Q: The target is a DUF1488 domain-containing protein from Stappiaceae: MALNFPNQSRSFDPGRQSIRFTGYDGVFEISVFVQVDLLRRVTDKPMSDETLCLAAFDGMRKKVEGHVSKAYSRRRGATLILTADDIK

The starting minibinder is: SAEDARFAAFFAAYGIRQNPEPYGAFAREQRAAGKTRREIKDYLRDRLRDRLAEHPDDPEVRAVDVEALVDEVYRSALKHAGLKDQN

Modelled complex:
């Protein structure tokens, strides 16, 4: 069963230096943290500003969701941390 | 309620906080795919066991009745979809 992302909200988590959003494996909620380093590597822009991080994520969210689904198939669990190493 | 209290310990560990839309959507998708009660419960059980395996030392996890929890989630999913149970 593929992951679904019906909740379009997201937030910046300064403690984790990540963008947090939510996915679902059926009824099972998954908290996803996308590291800022991933966004920085893809955009080749400084990500020192929360607003810039959120804007970068918003622009590539669908691509990130695809990477999350792939990573989840190998790292099942309630929390998934997506790093630059998870993209190719 | 007692059902809410029974699920409280699982929210942080299992990610099964009831949200009507994902529960209803799940049940509708399974029924549209022609899945039987057994097939749906087998899927839920497998995913629940994956989540429980992340917390092997948690006394609440060790104490959980996996079949009762599967039955509860299955029933809740049908409720949120407005569907009746069927074989």
């Amino acid at each position: 069963m593929a992951l679904n992302f019906p909740n379009q909200s997201r937030s910046f988590d300064p403690g984790r230096q990540s963008i947090r959003f939510t996915g679902y494996d059926g009824v099972f909620e998954i908290s996803v943290f996308v590291q800022v380093d991933l966004l920085r590597r893809v955009t080749d822009k400084p990500m020192s500003d929360e607003t810039l991080c959120l804007a970068a994520f918003d622009g590539m969210r669908k691509k990130v969701e695809g990477h999350v689904s792939k990573a989840y198939s190998r790292r099942r669990g309630a929390t998934l941390i997506l790093t630059a190493d998870d993209i190719k | 309620s007692a059902e809410d209290a029974r699920f409280a310990a699982f929210f942080a560990a299992y990610g099964i906080r009831q949200n009507p839309e994902p529960y209803g959507a799940f049940a509708r998708e399974q029924r549209a795919a022609g899945k039987t009660r057994r097939e749906i419960k087998d899927y839920l059980r497998d995913r629940l066991r994956d989540r429980l395996a992340e917390h092997p030392d948690d006394p609440e996890v060790r104490a959980v009745d996996v079949e009762a929890l599967v039955d509860e989630v299955y029933r809740s999913a049908l409720k949120h979809a407005g569907l009746k149970d069927q074989n």

A: All structures and changes in binding discussed here are computed predictions, not measurements.

Q: Rate the first trial, binder replacements F26V+R47F: helps, hurts, or neutral?

A: Hurts, by prediction, so the starting design remains the current lead. Binder F26 in helix 2 rests against target M1, G26 and V27, while R47 in helix 3 touches target F28 and forms a salt bridge with D25. The variant cannot be placed reliably; losing either bulk or charge could be responsible.

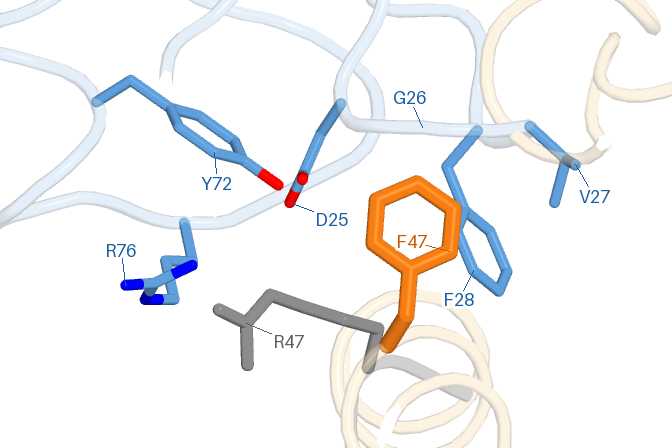
R47F overlaid on the earlier pose near target D25, F28 and R76, with the old side chain gray, the new orange and target residues blue. These views use one predicted model apiece and draw its polar contacts as dashes; the discussion ignores those that don't recur across predictions.

Q: What happens to binding when the binder carries G15V?

A: Predicted binding deteriorates. The backbone of loop residue G15 hydrogen-bonds to that of target E29. Branched valine may not suit the loop shape glycine allows, though its contacts are uncertain.

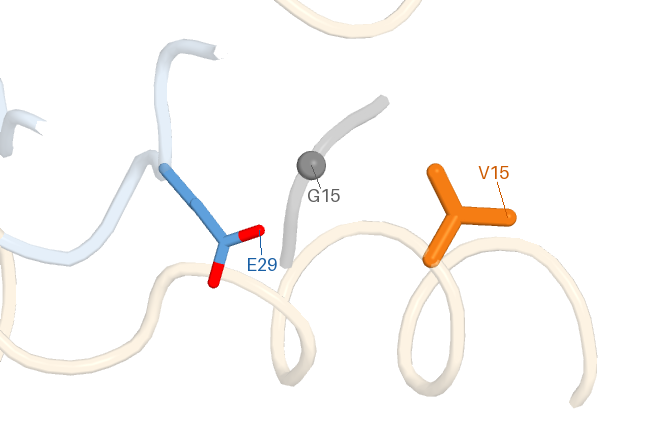
G15V overlaid on the earlier pose beside target E29.

Q: Would P22Y+R47E be worth keeping?

A: No, predicted binding declines. Binder P22 in helix 2 lies against target Y24, and tyrosine may crowd that spot. Glutamate at 47 could also repel target D25. No dependable arrangement emerges, and the two effects cannot be separated.

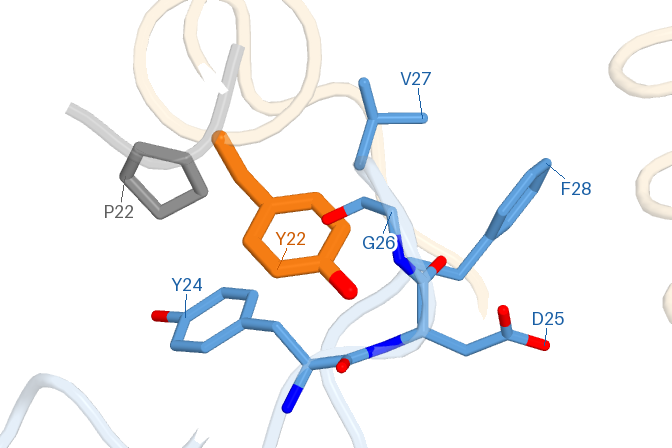
P22Y overlaid on the earlier pose near target Y24, D25 and V27.

Q: Would you expect Y23A+R51F to help the binder engage the target?

A: No, predicted engagement is about the same, so neither is kept. Alanine at 23 in helix 2 retains tyrosine's contact with target V27. In helix 3, phenylalanine at 51 keeps target F28 and G77 and adds I30, but loses A78 and the hydrogen bond to E29's backbone. Elsewhere, binder R17 takes over G15's backbone bond to target E29, binder N19 also bonds to E29, and binder V73 meets target F28. Gains and losses may cancel.

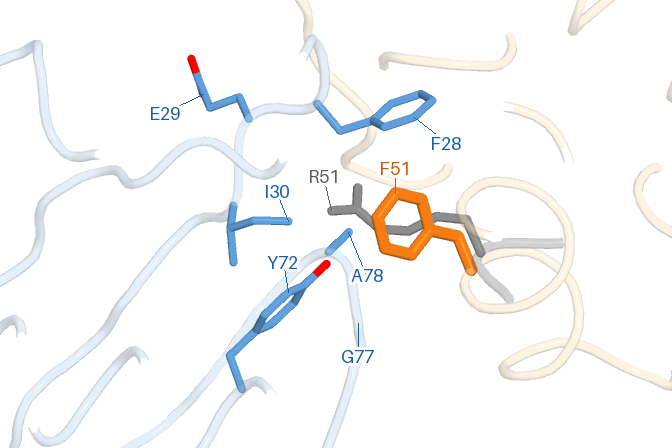
R51F with target F28, E29, I30 and G77.

Q: Rate E54F: helps, hurts, or neutral?

A: It is predicted to hurt. Binder E54 in helix 3 touches target G77 and hydrogen-bonds to the backbone of A78. A phenyl ring cannot make that bond, which may explain why the variant finds no clear placement.

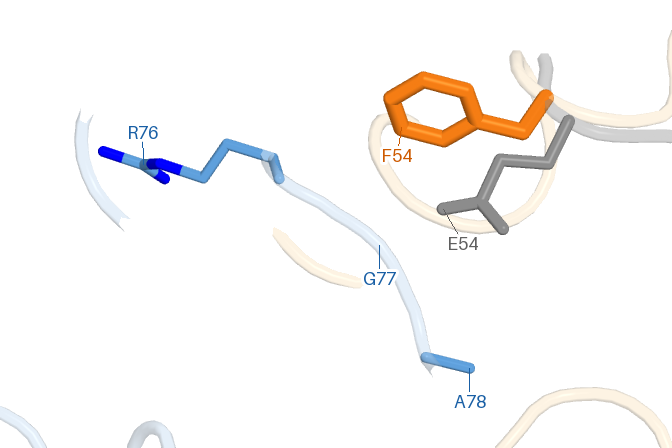
E54F with target R76, G77 and A78.

Q: What happens to binding with G15M?

A: It is expected to deteriorate, and the backbone bond to target E29 can no longer be assumed. Since unbranched methionine also loses, this loop may need glycine's small size or backbone freedom.

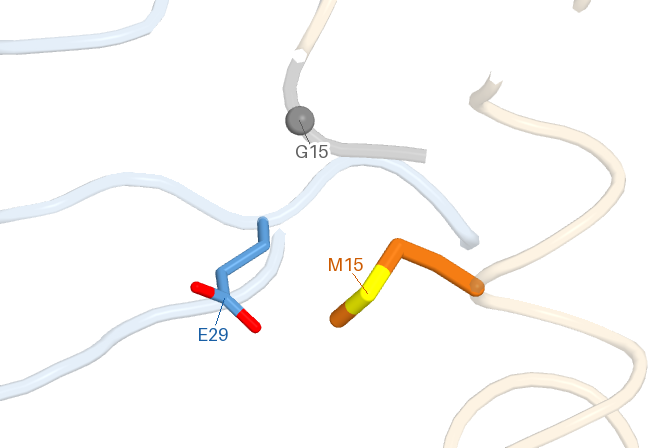
G15M overlaid on the earlier pose beside target E29.

Q: Would Y43R be worth adopting?

A: No, computed binding declines. Binder Y43 in helix 3 contacts target M1 and hydrogen-bonds to D25. Arginine could in principle pair with that aspartate, but the complex is too uncertain to show it. The site may prefer a ring.

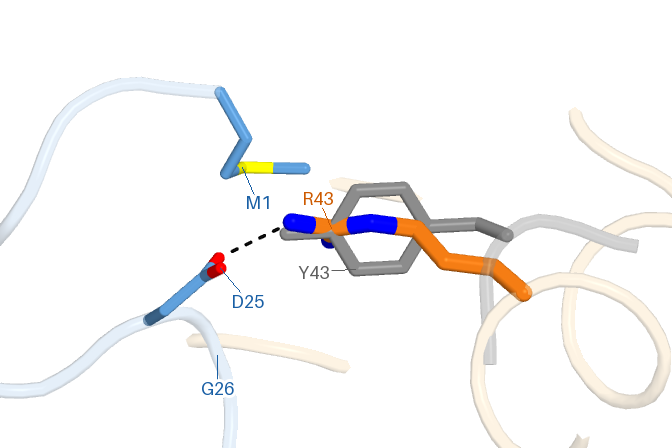
Y43R with target M1, D25 and G26.

Q: Would you expect Y43N to help?

A: No, it is expected to hinder engagement. Asparagine can hydrogen-bond, but may be too short to replace tyrosine against target M1 and D25. Where it would sit is unresolved.

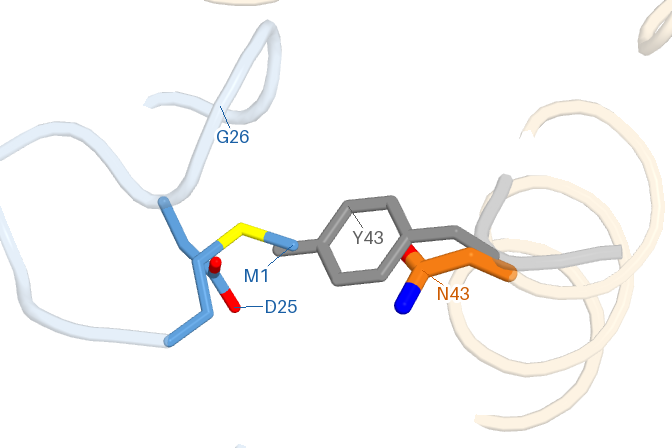
Y43N with target M1, D25 and G26.

Q: How would you rate R47Q+D50F?

A: It hurts predicted binding. Glutamine removes the charge that pairs with target D25, while phenylalanine replaces a helix 3 aspartate that grazes target R76. Either lost charge could matter, and there is no trustworthy structure to consult.

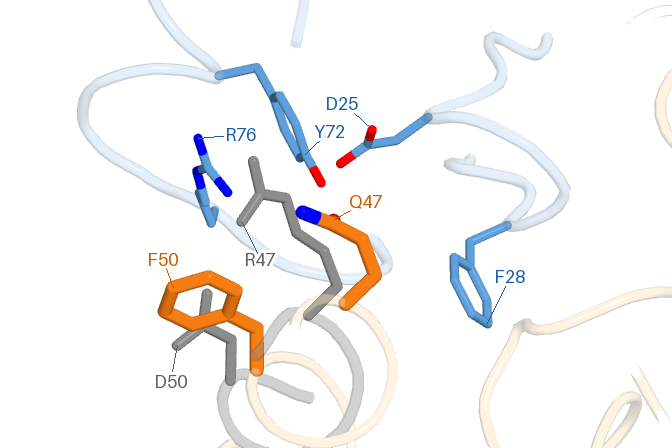
R47Q+D50F with target D25, F28 and R76.

Q: What happens when the binder carries G15Y+R47W?

A: Modelled binding deteriorates. Tyrosine may disturb the loop's bond to target E29, and tryptophan cannot form a salt bridge with target D25. The new contacts are unclear, but the result fits earlier trials at both positions.

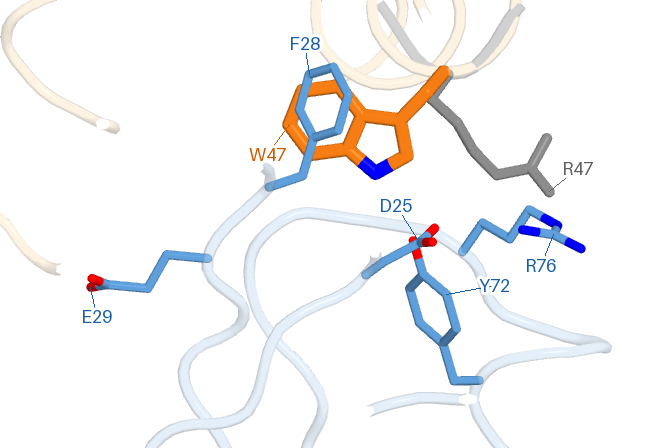
R47W overlaid on the earlier pose near target D25, F28 and R76.

Q: Is R51H worth keeping for binding purposes?

A: No, binding is predicted to decline. Binder R51 spans target F28, G77 and A78 and bonds to E29's backbone. Histidine, whose placement is uncertain, may lack the reach. Phenylalanine is tolerated here alongside Y23A, however, so arginine is not always required.

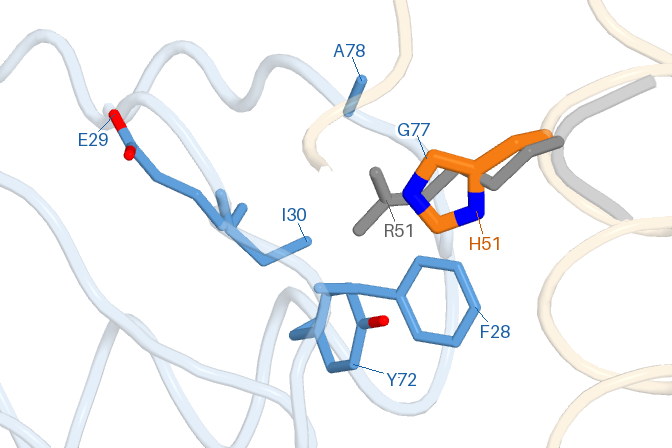
R51H with target F28, E29, G77 and A78.

Q: Would you expect Y43F to help engagement?

A: Yes, it is predicted to help, and this variant becomes the current lead. Without the hydroxyl, the ring loses its hydrogen bond to target D25 and its contact with M1, and only brushes D25. Binder R47 now also presses against D25. Perhaps the ring is the useful part, and removing the hydroxyl lets that charged pair settle together.

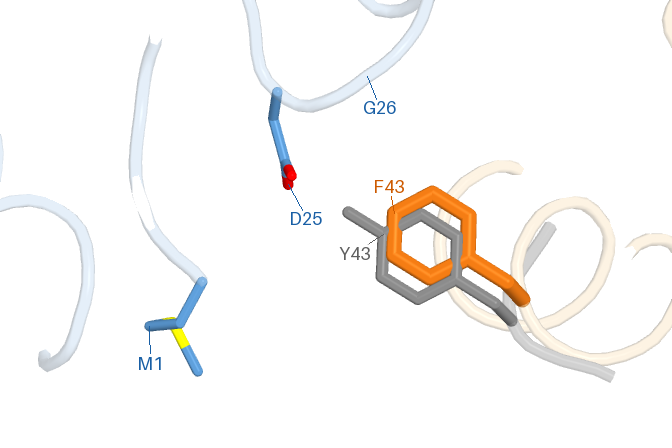
Y43F with target M1, D25 and G26.

Q: Rate I16N+L48S: helps, hurts, or neutral?

A: Hurts, in the predictions. Binder I16 in the loop and L48 in helix 3 both nestle against target F28. Asparagine makes no consistent contact, and serine hardly reaches the ring. Target E29 also loses its backbone bond to binder G15 and its packing and salt bridge with binder R17. Small polar side chains probably make a poor pocket for F28, loosening the adjacent loop.

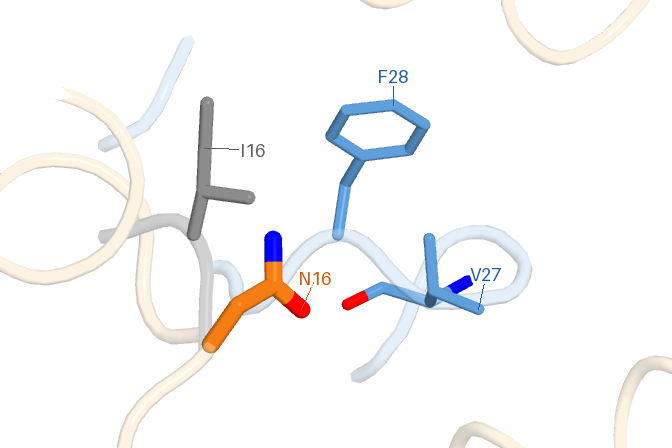
I16N with target V27 and F28.

Q: What happens to binding with D46A?

A: It is predicted to deteriorate. In the current lead, D46 in helix 3 forms a salt bridge with target R76. Alanine cannot, and the binder's position becomes uncertain, suggesting that this pair helps anchor it.

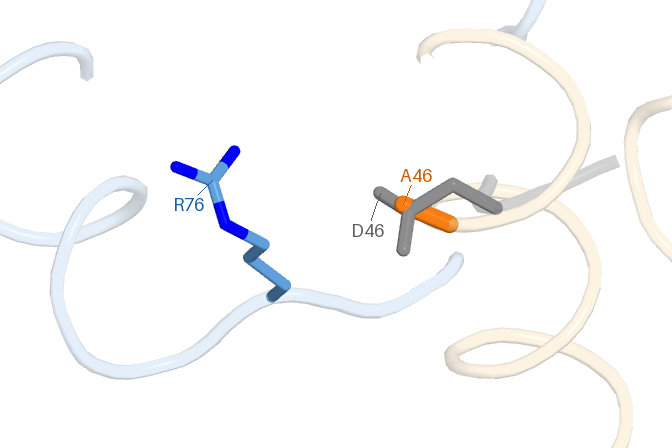
D46A with target R76.

Q: Would F43Y+D46S be worth keeping?

A: No, predicted binding declines sharply. This restores the hydroxyl near target D25 and removes the charge facing target R76, leaving no convincing complex. Both probably contribute, since tyrosine at 43 and loss of aspartate at 46 each fare worse separately.

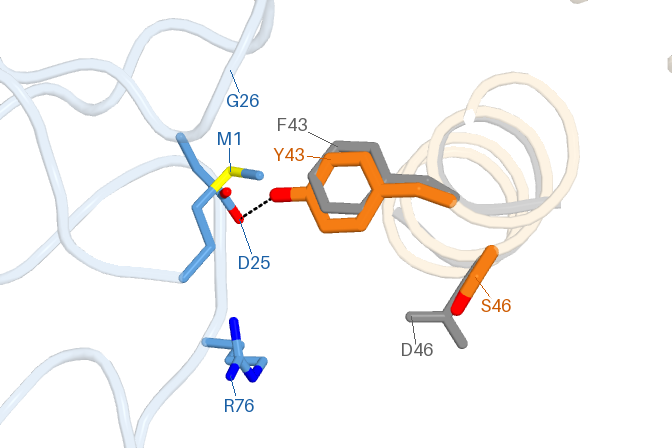
F43Y+D46S with target M1, D25 and R76.

Q: Would you expect binder replacements E29I+E54L to help?

A: No, they are expected to hinder engagement greatly. The binder's own E29, in helix 2, only skims target N4, whereas E54 bonds to target A78's backbone. Losing that bond would fit the E54F result, but the new contacts are unknown and neither replacement is isolated.

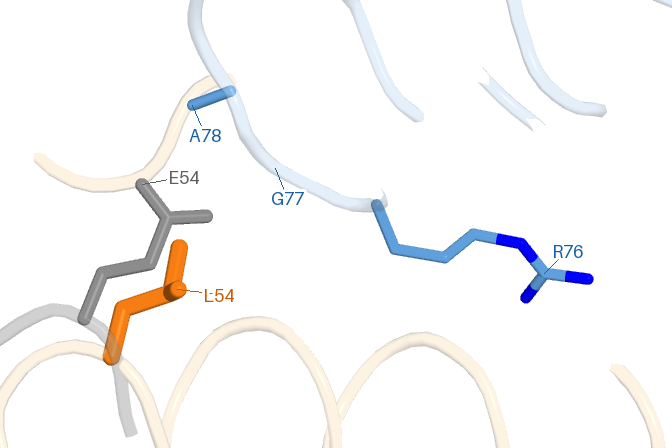
E54L with target R76, G77 and A78.

Q: Rate Q18M+Y23S: helps, hurts, or neutral?

A: It helps greatly, by prediction, and becomes the current lead. Binder Q18 in the loop has no stable partner, whereas methionine lies against target V27 and F28. Serine at 23 keeps the V27 contact. Binder R17 replaces G15 in bonding to target E29's backbone, binder N19 hydrogen-bonds to target Y24 and E29, and binder R51 leaves target F28.

Methionine plausibly suits this hydrophobic patch, but cannot take sole credit. A similar loop shift accompanies Y23A+R51F, so a smaller residue at 23 may make room for it.

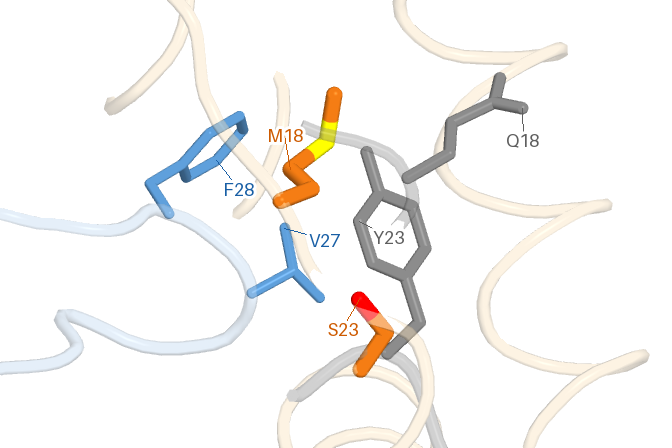
Q18M+Y23S with target V27 and F28, the old binder overlaid on the new pose.

Q: Which design ranks best overall?

A: The one carrying Q18M+Y23S+Y43F, whose predicted binding is far better than the start's and whose interface is modelled with confidence: SAEDARFAAFFAAYGIRMNPEPSGAFAREQRAAGKTRREIKDFLRDRLRDRLAEHPDDPEVRAVDVEALVDEVYRSALKHAGLKDQN

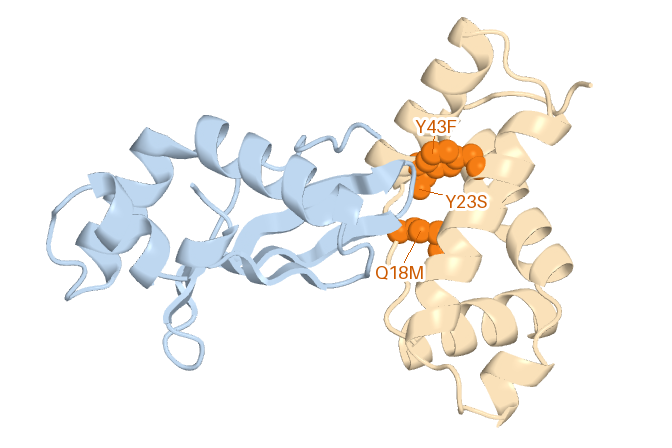
The whole final complex, target pale blue and binder pale orange, with the side chains changed by Q18M+Y23S+Y43F as orange spheres.

Q: What does this target want from a binder?

A: The predictions favor hydrophobic cover for target V27 and F28, supplied by binder I16, M18, F26, L44 and L48, with a small residue at 23 accompanying M18. Beside this patch, binder R17 pairs backbones with target E29, binder N19 hydrogen-bonds to target Y24 and E29, and binder P22 rests against Y24. At binder position 43, phenylalanine outranks tyrosine, which outranks arginine and asparagine.

Along helix 3, they favor complementary charges: binder R47 against target D25, and binder D46 and D50 against target R76. The long polar side chains of binder R51 and E54 reach the target backbone at E29 and A78, respectively.

They argue against enlarging binder G15, removing the charge at 46, or placing histidine at 51 or hydrophobic residues at 54. Replacing R47 or making 16 and 48 polar also looks unfavorable, though that evidence comes only from combined replacements.